Researcher: The surface this nanobody covers spans two helical stretches and the neighbouring strands and loops of oxaloacetate tautomerase from Sedentaria.

The target sequence is: MAANLRDFHKFGRKIVGVGFNYKSLMKEMGVKASSVPRIYLKAPSSYVTQEGKVKIPNWSPQSIWYEVELGVIIGENLKKASPERALEGIGGYCTALDFTCKDTLLAAREQGLSWAMSKSFDTACAVGDFIPKENFPDPTDVNLWLTLNGISKQKGHSSDMTWSAPQLVSIISQYLTLEPGDLILSGTPSGMGIISPGDEIRAGIEGVDEVRFQVE

The starting nanobody is: QVQLVETGGGLVQAGGSLRLSCAASGNKIRVLPMGWYRQAPGKQRELVAAINRALEPSYADSVQGRFTISRDNAKNAVYLQMNSLTPEDTAVYFCNAIIVDEDDPEFPQEYWGQGTQVTVSS

Structure prediction before any mutation:
């Protein structure tokens, strides 16, 4: 049952992201494959919907990077779920933008500190509408795209993921209980880059959804 | 140590052509997308053209069909052929690249050249 999941960004208790989940991105950058996903959290207070704007923090004006991602919205409690159970427990999907402050991320790495501030600043997680899984195509067979000021910057196909959506959900559920309204950010394809004040970002899932955000 | 070095700017009459070049140098670098931005007096810097490592180009609408971007991955170089120039193309043109250190590839950084002036007279 997916009722009320359209408000996932108002009541969801966690946002779980994964780094380097696209094989072509890893090859392009020279990043070595990992046997386990690189998991991080974003605070739910970082949500912004299309009625708002993406706001560049004044403490990091030139280091905010965009990443288009397939958002996976959890529909049922999942704990230690198999991939099959995880698939059943997914409520739906959304287009998401995972904004990251690279300056503070690098500084935190050098000091052995948490990356929370780099991932969780206000408006760092921009989301489109909830799409019930019944209205969504095969999540392993979709094309993600992003334009910055009308210029194509990212394009990627979800089959390029090392871990598919149900695999990610299954793996994450081994470590923490996933709950209705939780968001999994399933990774980004090649082409990430920096946003500036005044930019317009458009992104989406081809043939399914499009989001638009203005940057301040 | 990473440096982007631009060449090819100058003064040209409207309708003319220029070719910009930029090469990235540094120890153990892997250059990801490369591109060109421009900034006219009193305006914000804007993306003109970019090309990824797979040689797939992208262009701003204002230059589509007139400008051609290309790159040489072996030389870490990017080129911008600018044809049918108009006074509206007058700007400082900046080379831009996202580059990783091969010893720290999870941490890409953005680099800029010093800029080269392009002036198109009527």
């Amino acid at each position: 049952m997916a009722a009320n999941l359209r408000d996932f960004h108002k009541f969801g208790r966690k946002i779980v992201g994964v780094g380097f989940n696209y094989k072509s991105l890893m090859k392009e950058m020279g990043v070595k494959a990992s046997s386990v996903p690189r998991i991080y959290l974003k605070a739910p207070s970082s949500y912004v919907t299309q009625e708002g704007k993406v706001k560049i923090p004044n403490w990091s004006p030139q280091s905010i990077w965009y990443e288009v991602e397939l958002g996976v919205i959890i529909g049922e409690n999942l704990k230690k779920a198999s991939p099959e159970r995880a698939l059943e427990g997914i409520g739906g999907y959304c287009t998401a933008l995972d904004f990251t402050c690279k300056d503070t991320l690098l500084a935190a790495r050098e000091q052995g500190l948490s990356w929370a501030m780099s991932k969780s600043f206000d408006t760092a997680c921009a989301v489109g509408d909830f799409i019930p899984k019944e209205n969504f195509p095969d999540p392993t067979d979709v094309n993600l795209w992003l334009t910055l000021n009308g210029i194509s910057k990212q394009k990627g196909h979800s089959s390029d993921m090392t871990w598919s959506a149900p695999q990610l959900v299954s793996i994450i559920s081994q470590y923490l209980t996933l709950e209705p309204g939780d968001l999994i950010l399933s990774g980004t394809p090649s082409g990430m880059g920096i946003i500036s004040p005044g930019d317009e970002i458009r992104a989406g899932i081809e043939g399914v959804d499009e989001v638009r955000f203005q940057v301040e | 140590q990473v440096q982007l070095v631009e060449t090819g700017g100058g003064l040209v009459q409207a309708g003319g052509s220029l070719r910009l070049s930029c090469a990235a140098s540094g120890n153990k670098i892997r250059v990801l997308p490369m591109g060109w931005y421009r900034q006219a007096p009193g305006k914000q810097r804007e993306l003109v053209a970019a090309i990824n490592r797979a040689l797939e180009p992208s262009y701003a609408d204002s230059v589509q069909g007139r400008f051609t971007i290309s790159r040489d991955n072996a030389k870490n170089a990017v080129y911008l052929q600018m044809n049918s120039l108009t006074p509206e193309d007058t700007a400082v043109y900046f080379c831009n690249a996202i580059i990783v250190d091969e010893d720290d590839p999870e941490f890409p950084q953005e680099y800029w050249g010093q800029g080269t002036q392009v002036t198109v007279s009527s």

Modeller: Every structure and binding effect here is a computational prediction, with no experimental measurement behind it. Numbering runs sequentially along each chain, not by an antibody scheme. Each candidate is made from the best design so far, the template.

Researcher: How does the binder with Y59M/P108W stack up against the starting template?

Modeller: Behind it in predicted binding. In CDR3, P108 rests against target M29 and W65; tryptophan keeps both and reaches target K102 and M192. Binder position 59 only grazes target I151 either way. Losing proline's rigidity may outweigh the added contacts, but neither swap is isolated.

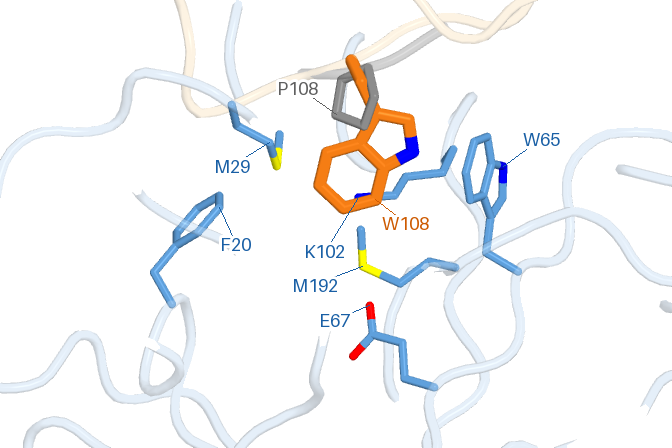
P108W is shown near target M29, W65, K102 and M192, with the old side chain gray, the new one orange and target residues blue. These views use one predicted model apiece and draw its polar contacts as dashes; some don't hold up in repeat predictions, and the text doesn't count them.

Researcher: If P105F were built, would it beat the template?

Modeller: Probably not; it is predicted to fall far short. Binder P105, in CDR3, lies against the target loop at G30 and V31. With phenylalanine, no reliable binding arrangement emerges, perhaps because CDR3 needs proline's compact, constrained turn.

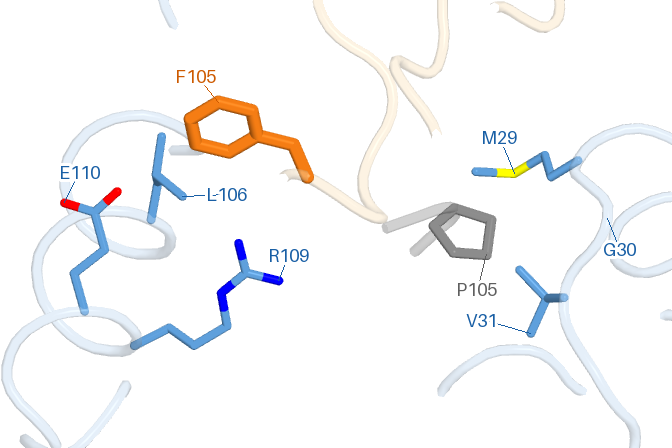
P105F is overlaid on the earlier pose, near target G30, V31 and R109.

Researcher: Does S58G/Y59E strengthen or weaken the complex?

Modeller: It strengthens the modelled complex and becomes the template. In CDR2, S58 gives up a hydrogen bond to the backbone of target S152, and both new residues merely brush target I151. Elsewhere, binder V100, F107 and W112 gain contact with target M29, W115 and I194 respectively, while binder L32 leaves M29. The benefit may be indirect, and this candidate cannot separate the swaps.

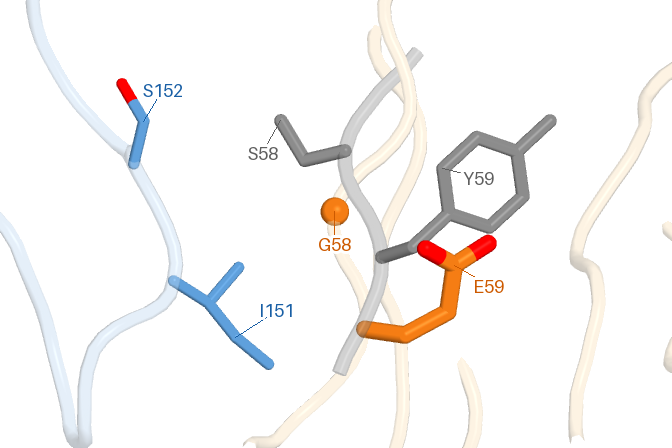
S58G/Y59E is shown beside target I151 and S152.

Researcher: Where does P105D/E110H stand against this new template?

Modeller: Far behind in predicted binding. Binder P105 meets the target's G30 loop and binder E110 lies against target I194, but the candidate cannot be placed with confidence. Replacing proline again is a plausible cause, though histidine may contribute.

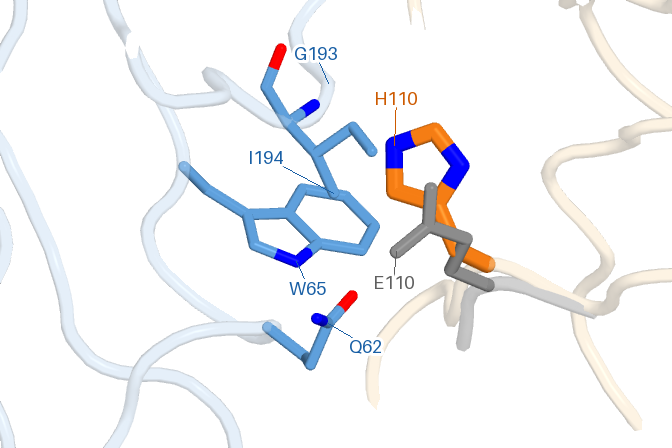
E110H is overlaid on the earlier pose, near target Q62, W65 and I194.

Researcher: Would R30K/G58R, once built, outdo the template?

Modeller: Probably not; its predicted binding is much poorer. In the template, CDR1's R30 leans on target M29, and binder G58 skims target I151. The candidate has no dependable pose, so contacts cannot tell us whether the shorter lysine or the bulky new arginine is responsible.

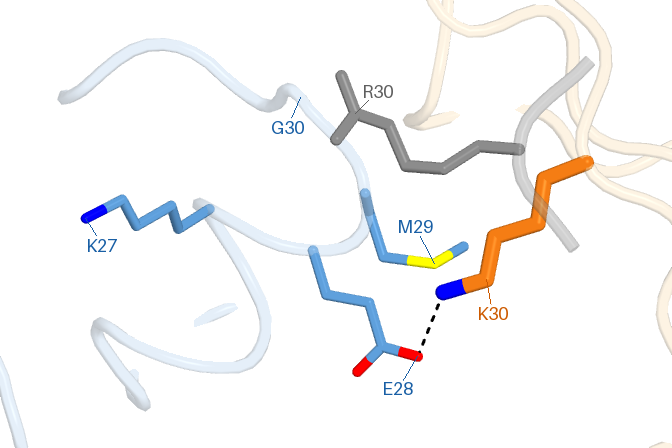
R30K is shown beside target K27, E28, M29 and G30.

Researcher: Is the complex stronger or weaker with N52D/I99L?

Modeller: Weaker, as modelled. Neither binder position touches the target steadily, before or after. Neighbouring V100 loses its contact with target M29, which might reflect a shift in CDR3, but neither swap can be singled out.

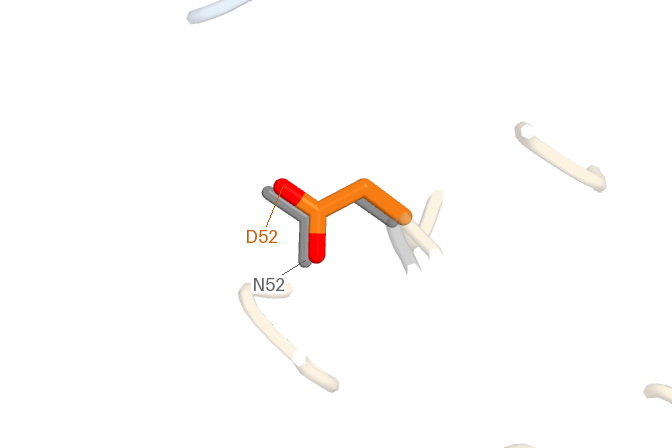
N52D is shown with no target residue close enough to draw.

Researcher: How does F107W compare with the template?

Modeller: Far behind it, by prediction. Binder F107 nestles among target L105, L106, R109 and W115, whose nonpolar portions suit a phenyl ring. Tryptophan leaves the binder without a trustworthy placement, suggesting that its larger ring does not fit.

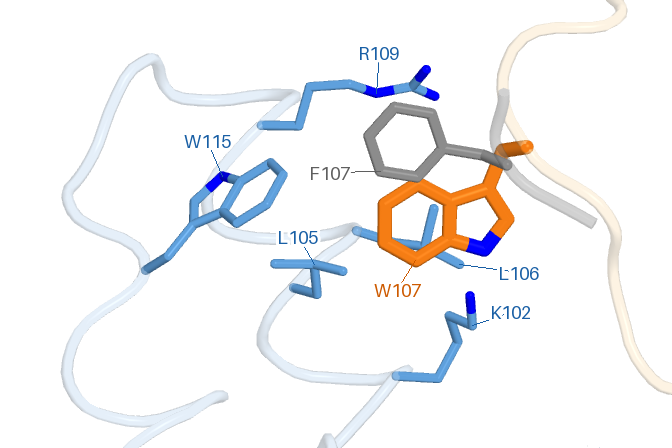
F107W is overlaid on the earlier pose, among target L105, L106, R109 and W115.

Researcher: Assuming E110Q were built, would it bind better?

Modeller: Probably not; the predictions are about even, so the template stays. Both side chains lie against target I194, which suggests that this CDR3 contact does not need a negative charge.

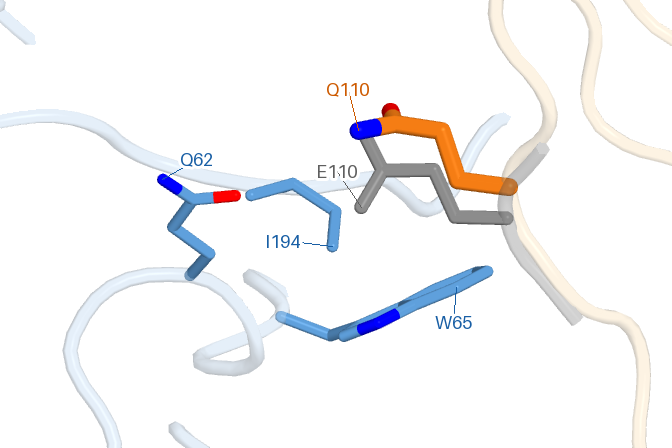
E110Q is shown near target Q62, W65 and I194.

Researcher: Does P33D tighten or loosen the complex?

Modeller: It is predicted to tighten it, and is carried into the template. In CDR1, P33 has no steady partner, whereas aspartate forms a salt bridge with target K153, a likely source of the gain. Binder R53 also picks up contact with target E28, and binder E110 settles against target W65 with a hydrogen bond.

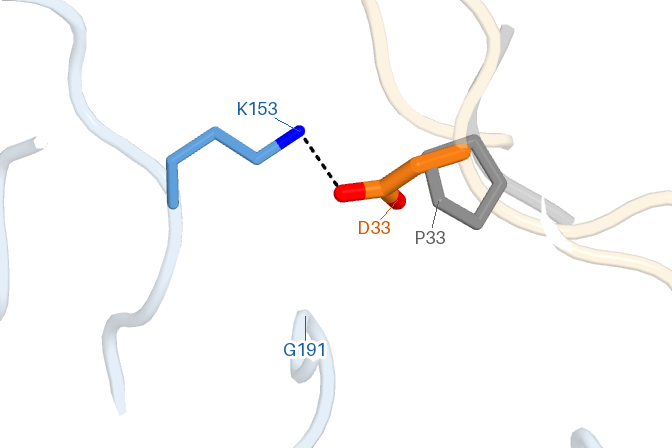
P33D is shown beside target K153 and G191.

Researcher: How does P105N fare against that template?

Modeller: Far behind in computed binding. Proline's contact with target G30 gives way to a glancing touch on target R109. Despite some new contacts elsewhere, binder D104 loses its salt bridge to R109, and binder E106 and R30 lose target F20 and M29 respectively. Proline plausibly holds its CDR3 neighbours in position.

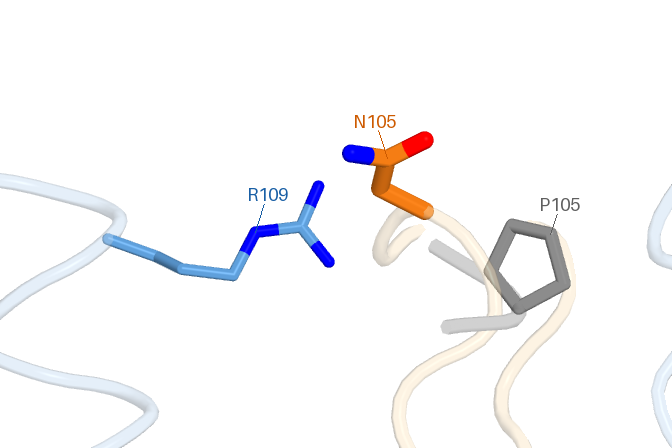
P105N is shown near target R109, with the old binder overlaid on the new pose.

Researcher: Would a candidate with D33N/P105V beat the template?

Modeller: Probably not; it is expected to fall short. Neutral asparagine loses the salt bridge and only grazes target K153 and G191, while binder E110 leaves target W65. Valine keeps target G30 and adds V31. The lost charge is a reasonable explanation, but losing proline could also matter.

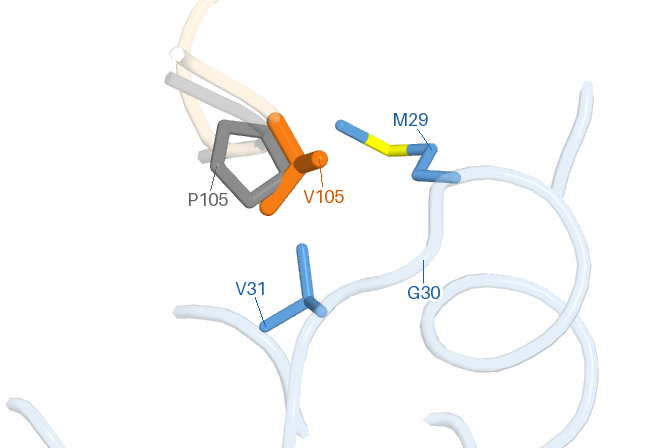
P105V is shown beside target M29, G30 and V31.

Researcher: Does F107M strengthen the complex or weaken it?

Modeller: Neither, in the prediction, so phenylalanine stays. Methionine retains target L105 and R109 but loses L106 and W115, and binder R30 gains a hydrogen bond to the backbone of target E28. A flexible nonpolar chain seems an adequate substitute.

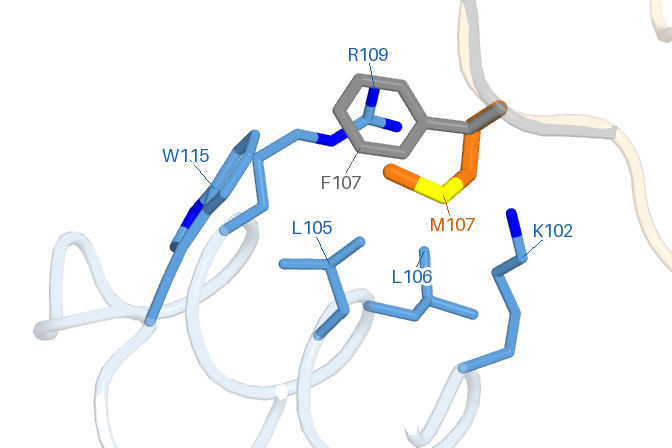
F107M is shown among target L105, L106, R109 and W115.

Researcher: How does the pair R53M/F107M stack up?

Modeller: Roughly level in predicted binding, and it is not kept. Binder M107 touches target K102, L105 and R109. In CDR2, methionine rests on target E28 as R53 does, so that contact apparently does not depend on charge.

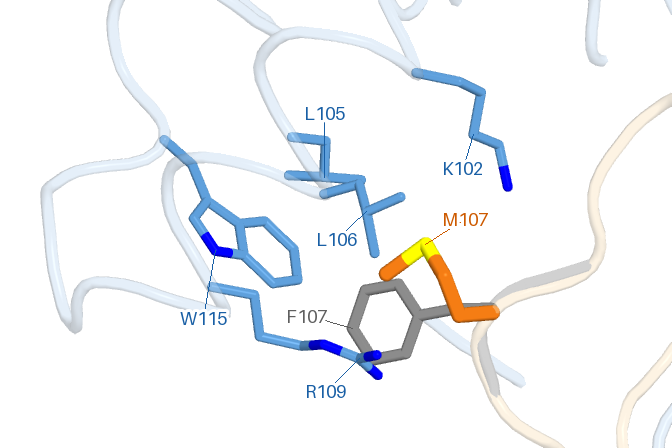
F107M is shown near target K102, L105 and R109.

Researcher: If R53K/F107Y were made, would it overtake the template?

Modeller: Probably not; they are predicted to be about even. Lysine scarcely reaches target E28, and tyrosine keeps target L106 and R109 while losing L105 and W115. Binder E110 also parts from target W65. The contacts do not explain why these losses cost so little.

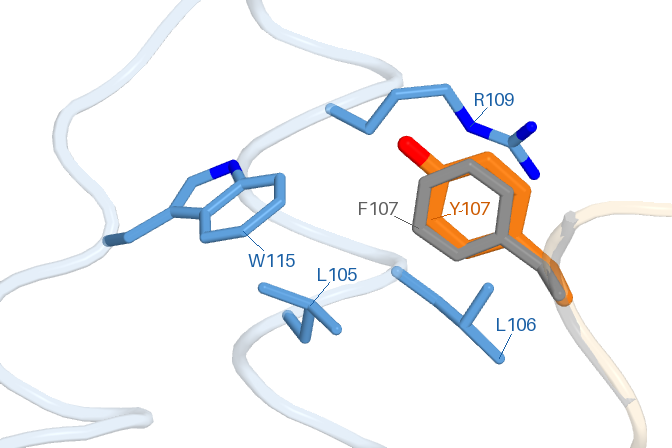
F107Y is shown among target L105, L106, R109 and W115.

Researcher: Does L32V make the complex stronger or weaker?

Modeller: Weaker, as computed. This CDR1 position touches target E28 either way, but binder E110 loses target W65 while binder L55 gains target Q154 and K155. The shorter, branched valine may shift how the binder sits. Losing W65 is an incomplete explanation, since the previous candidate tolerates that.

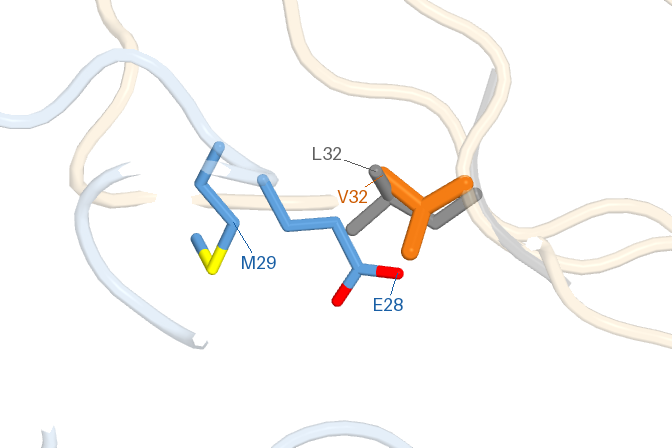
L32V is shown beside target E28 and M29.

Researcher: Where does the reversal G58S stand against the template?

Modeller: Roughly level by prediction, so glycine stays. Serine restores the hydrogen bond to target S152's backbone and sits against I151 and S152, while binder E110 and W112 lose target W65 and I194 respectively. This hints that Y59E supplies the earlier gain, though the template now also contains D33.

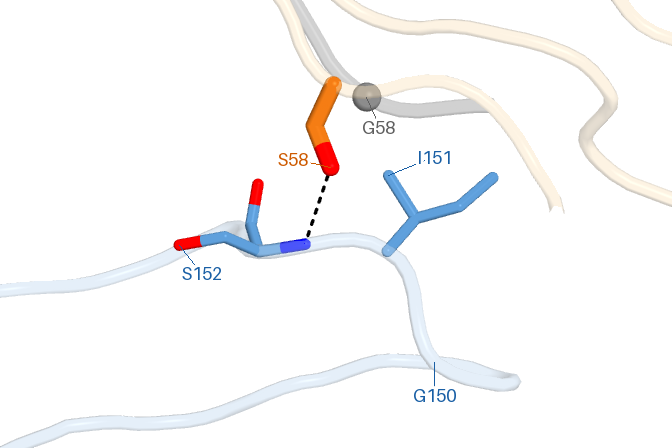
G58S is shown beside target G150, I151 and S152.

Researcher: Assuming E106I/F107L were built, would it win out?

Modeller: Probably not; its predicted binding falls short. Isoleucine keeps target F20 and V31 and adds R109, but cannot reproduce glutamate's salt bridge with target R38. Leucine keeps target L105 and L106 but loses R109 and W115. Either swap could account for the decline.

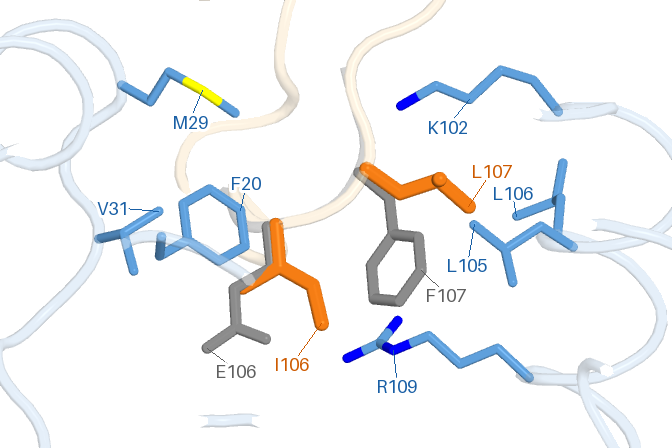
E106I/F107L is shown near target F20, V31, L105, L106 and R109.

Researcher: Which design is best overall?

Modeller: The one carrying P33D/S58G/Y59E, predicted to bind far better than the start, with a confidently modelled interface.

Its sequence is: QVQLVETGGGLVQAGGSLRLSCAASGNKIRVLDMGWYRQAPGKQRELVAAINRALEPGEADSVQGRFTISRDNAKNAVYLQMNSLTPEDTAVYFCNAIIVDEDDPEFPQEYWGQGTQVTVSS

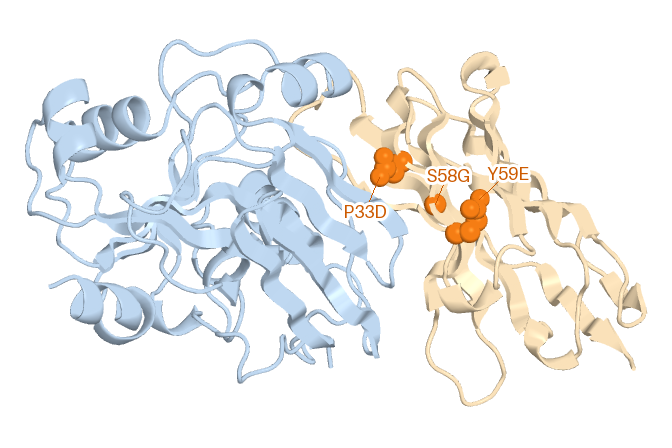
The whole final complex shows the target in pale blue and the binder in pale orange, with P33D/S58G/Y59E as orange spheres.

Researcher: What does this target want from a binder?

Modeller: The predictions favor acidic side chains facing its basic ones: binder D33 with target K153, D104 with R109 and E106 with R38, with the most direct evidence for D33. They also favor keeping binder E59, although its contacts do not show why.

CDR3 carries much of the packing. The predictions favor proline at binder 105, against target G30, and phenylalanine, methionine or tyrosine at 107, against the target helix bearing L105 and R109. Binder I98, V100 and P108 provide nonpolar cover for target M29 and W65, and leucine is preferred to valine at binder 32. Charge seems dispensable at binder 53 and 110, and 58 accepts glycine or serine. Above all, the predictions argue against replacing P105 or enlarging F107 to tryptophan.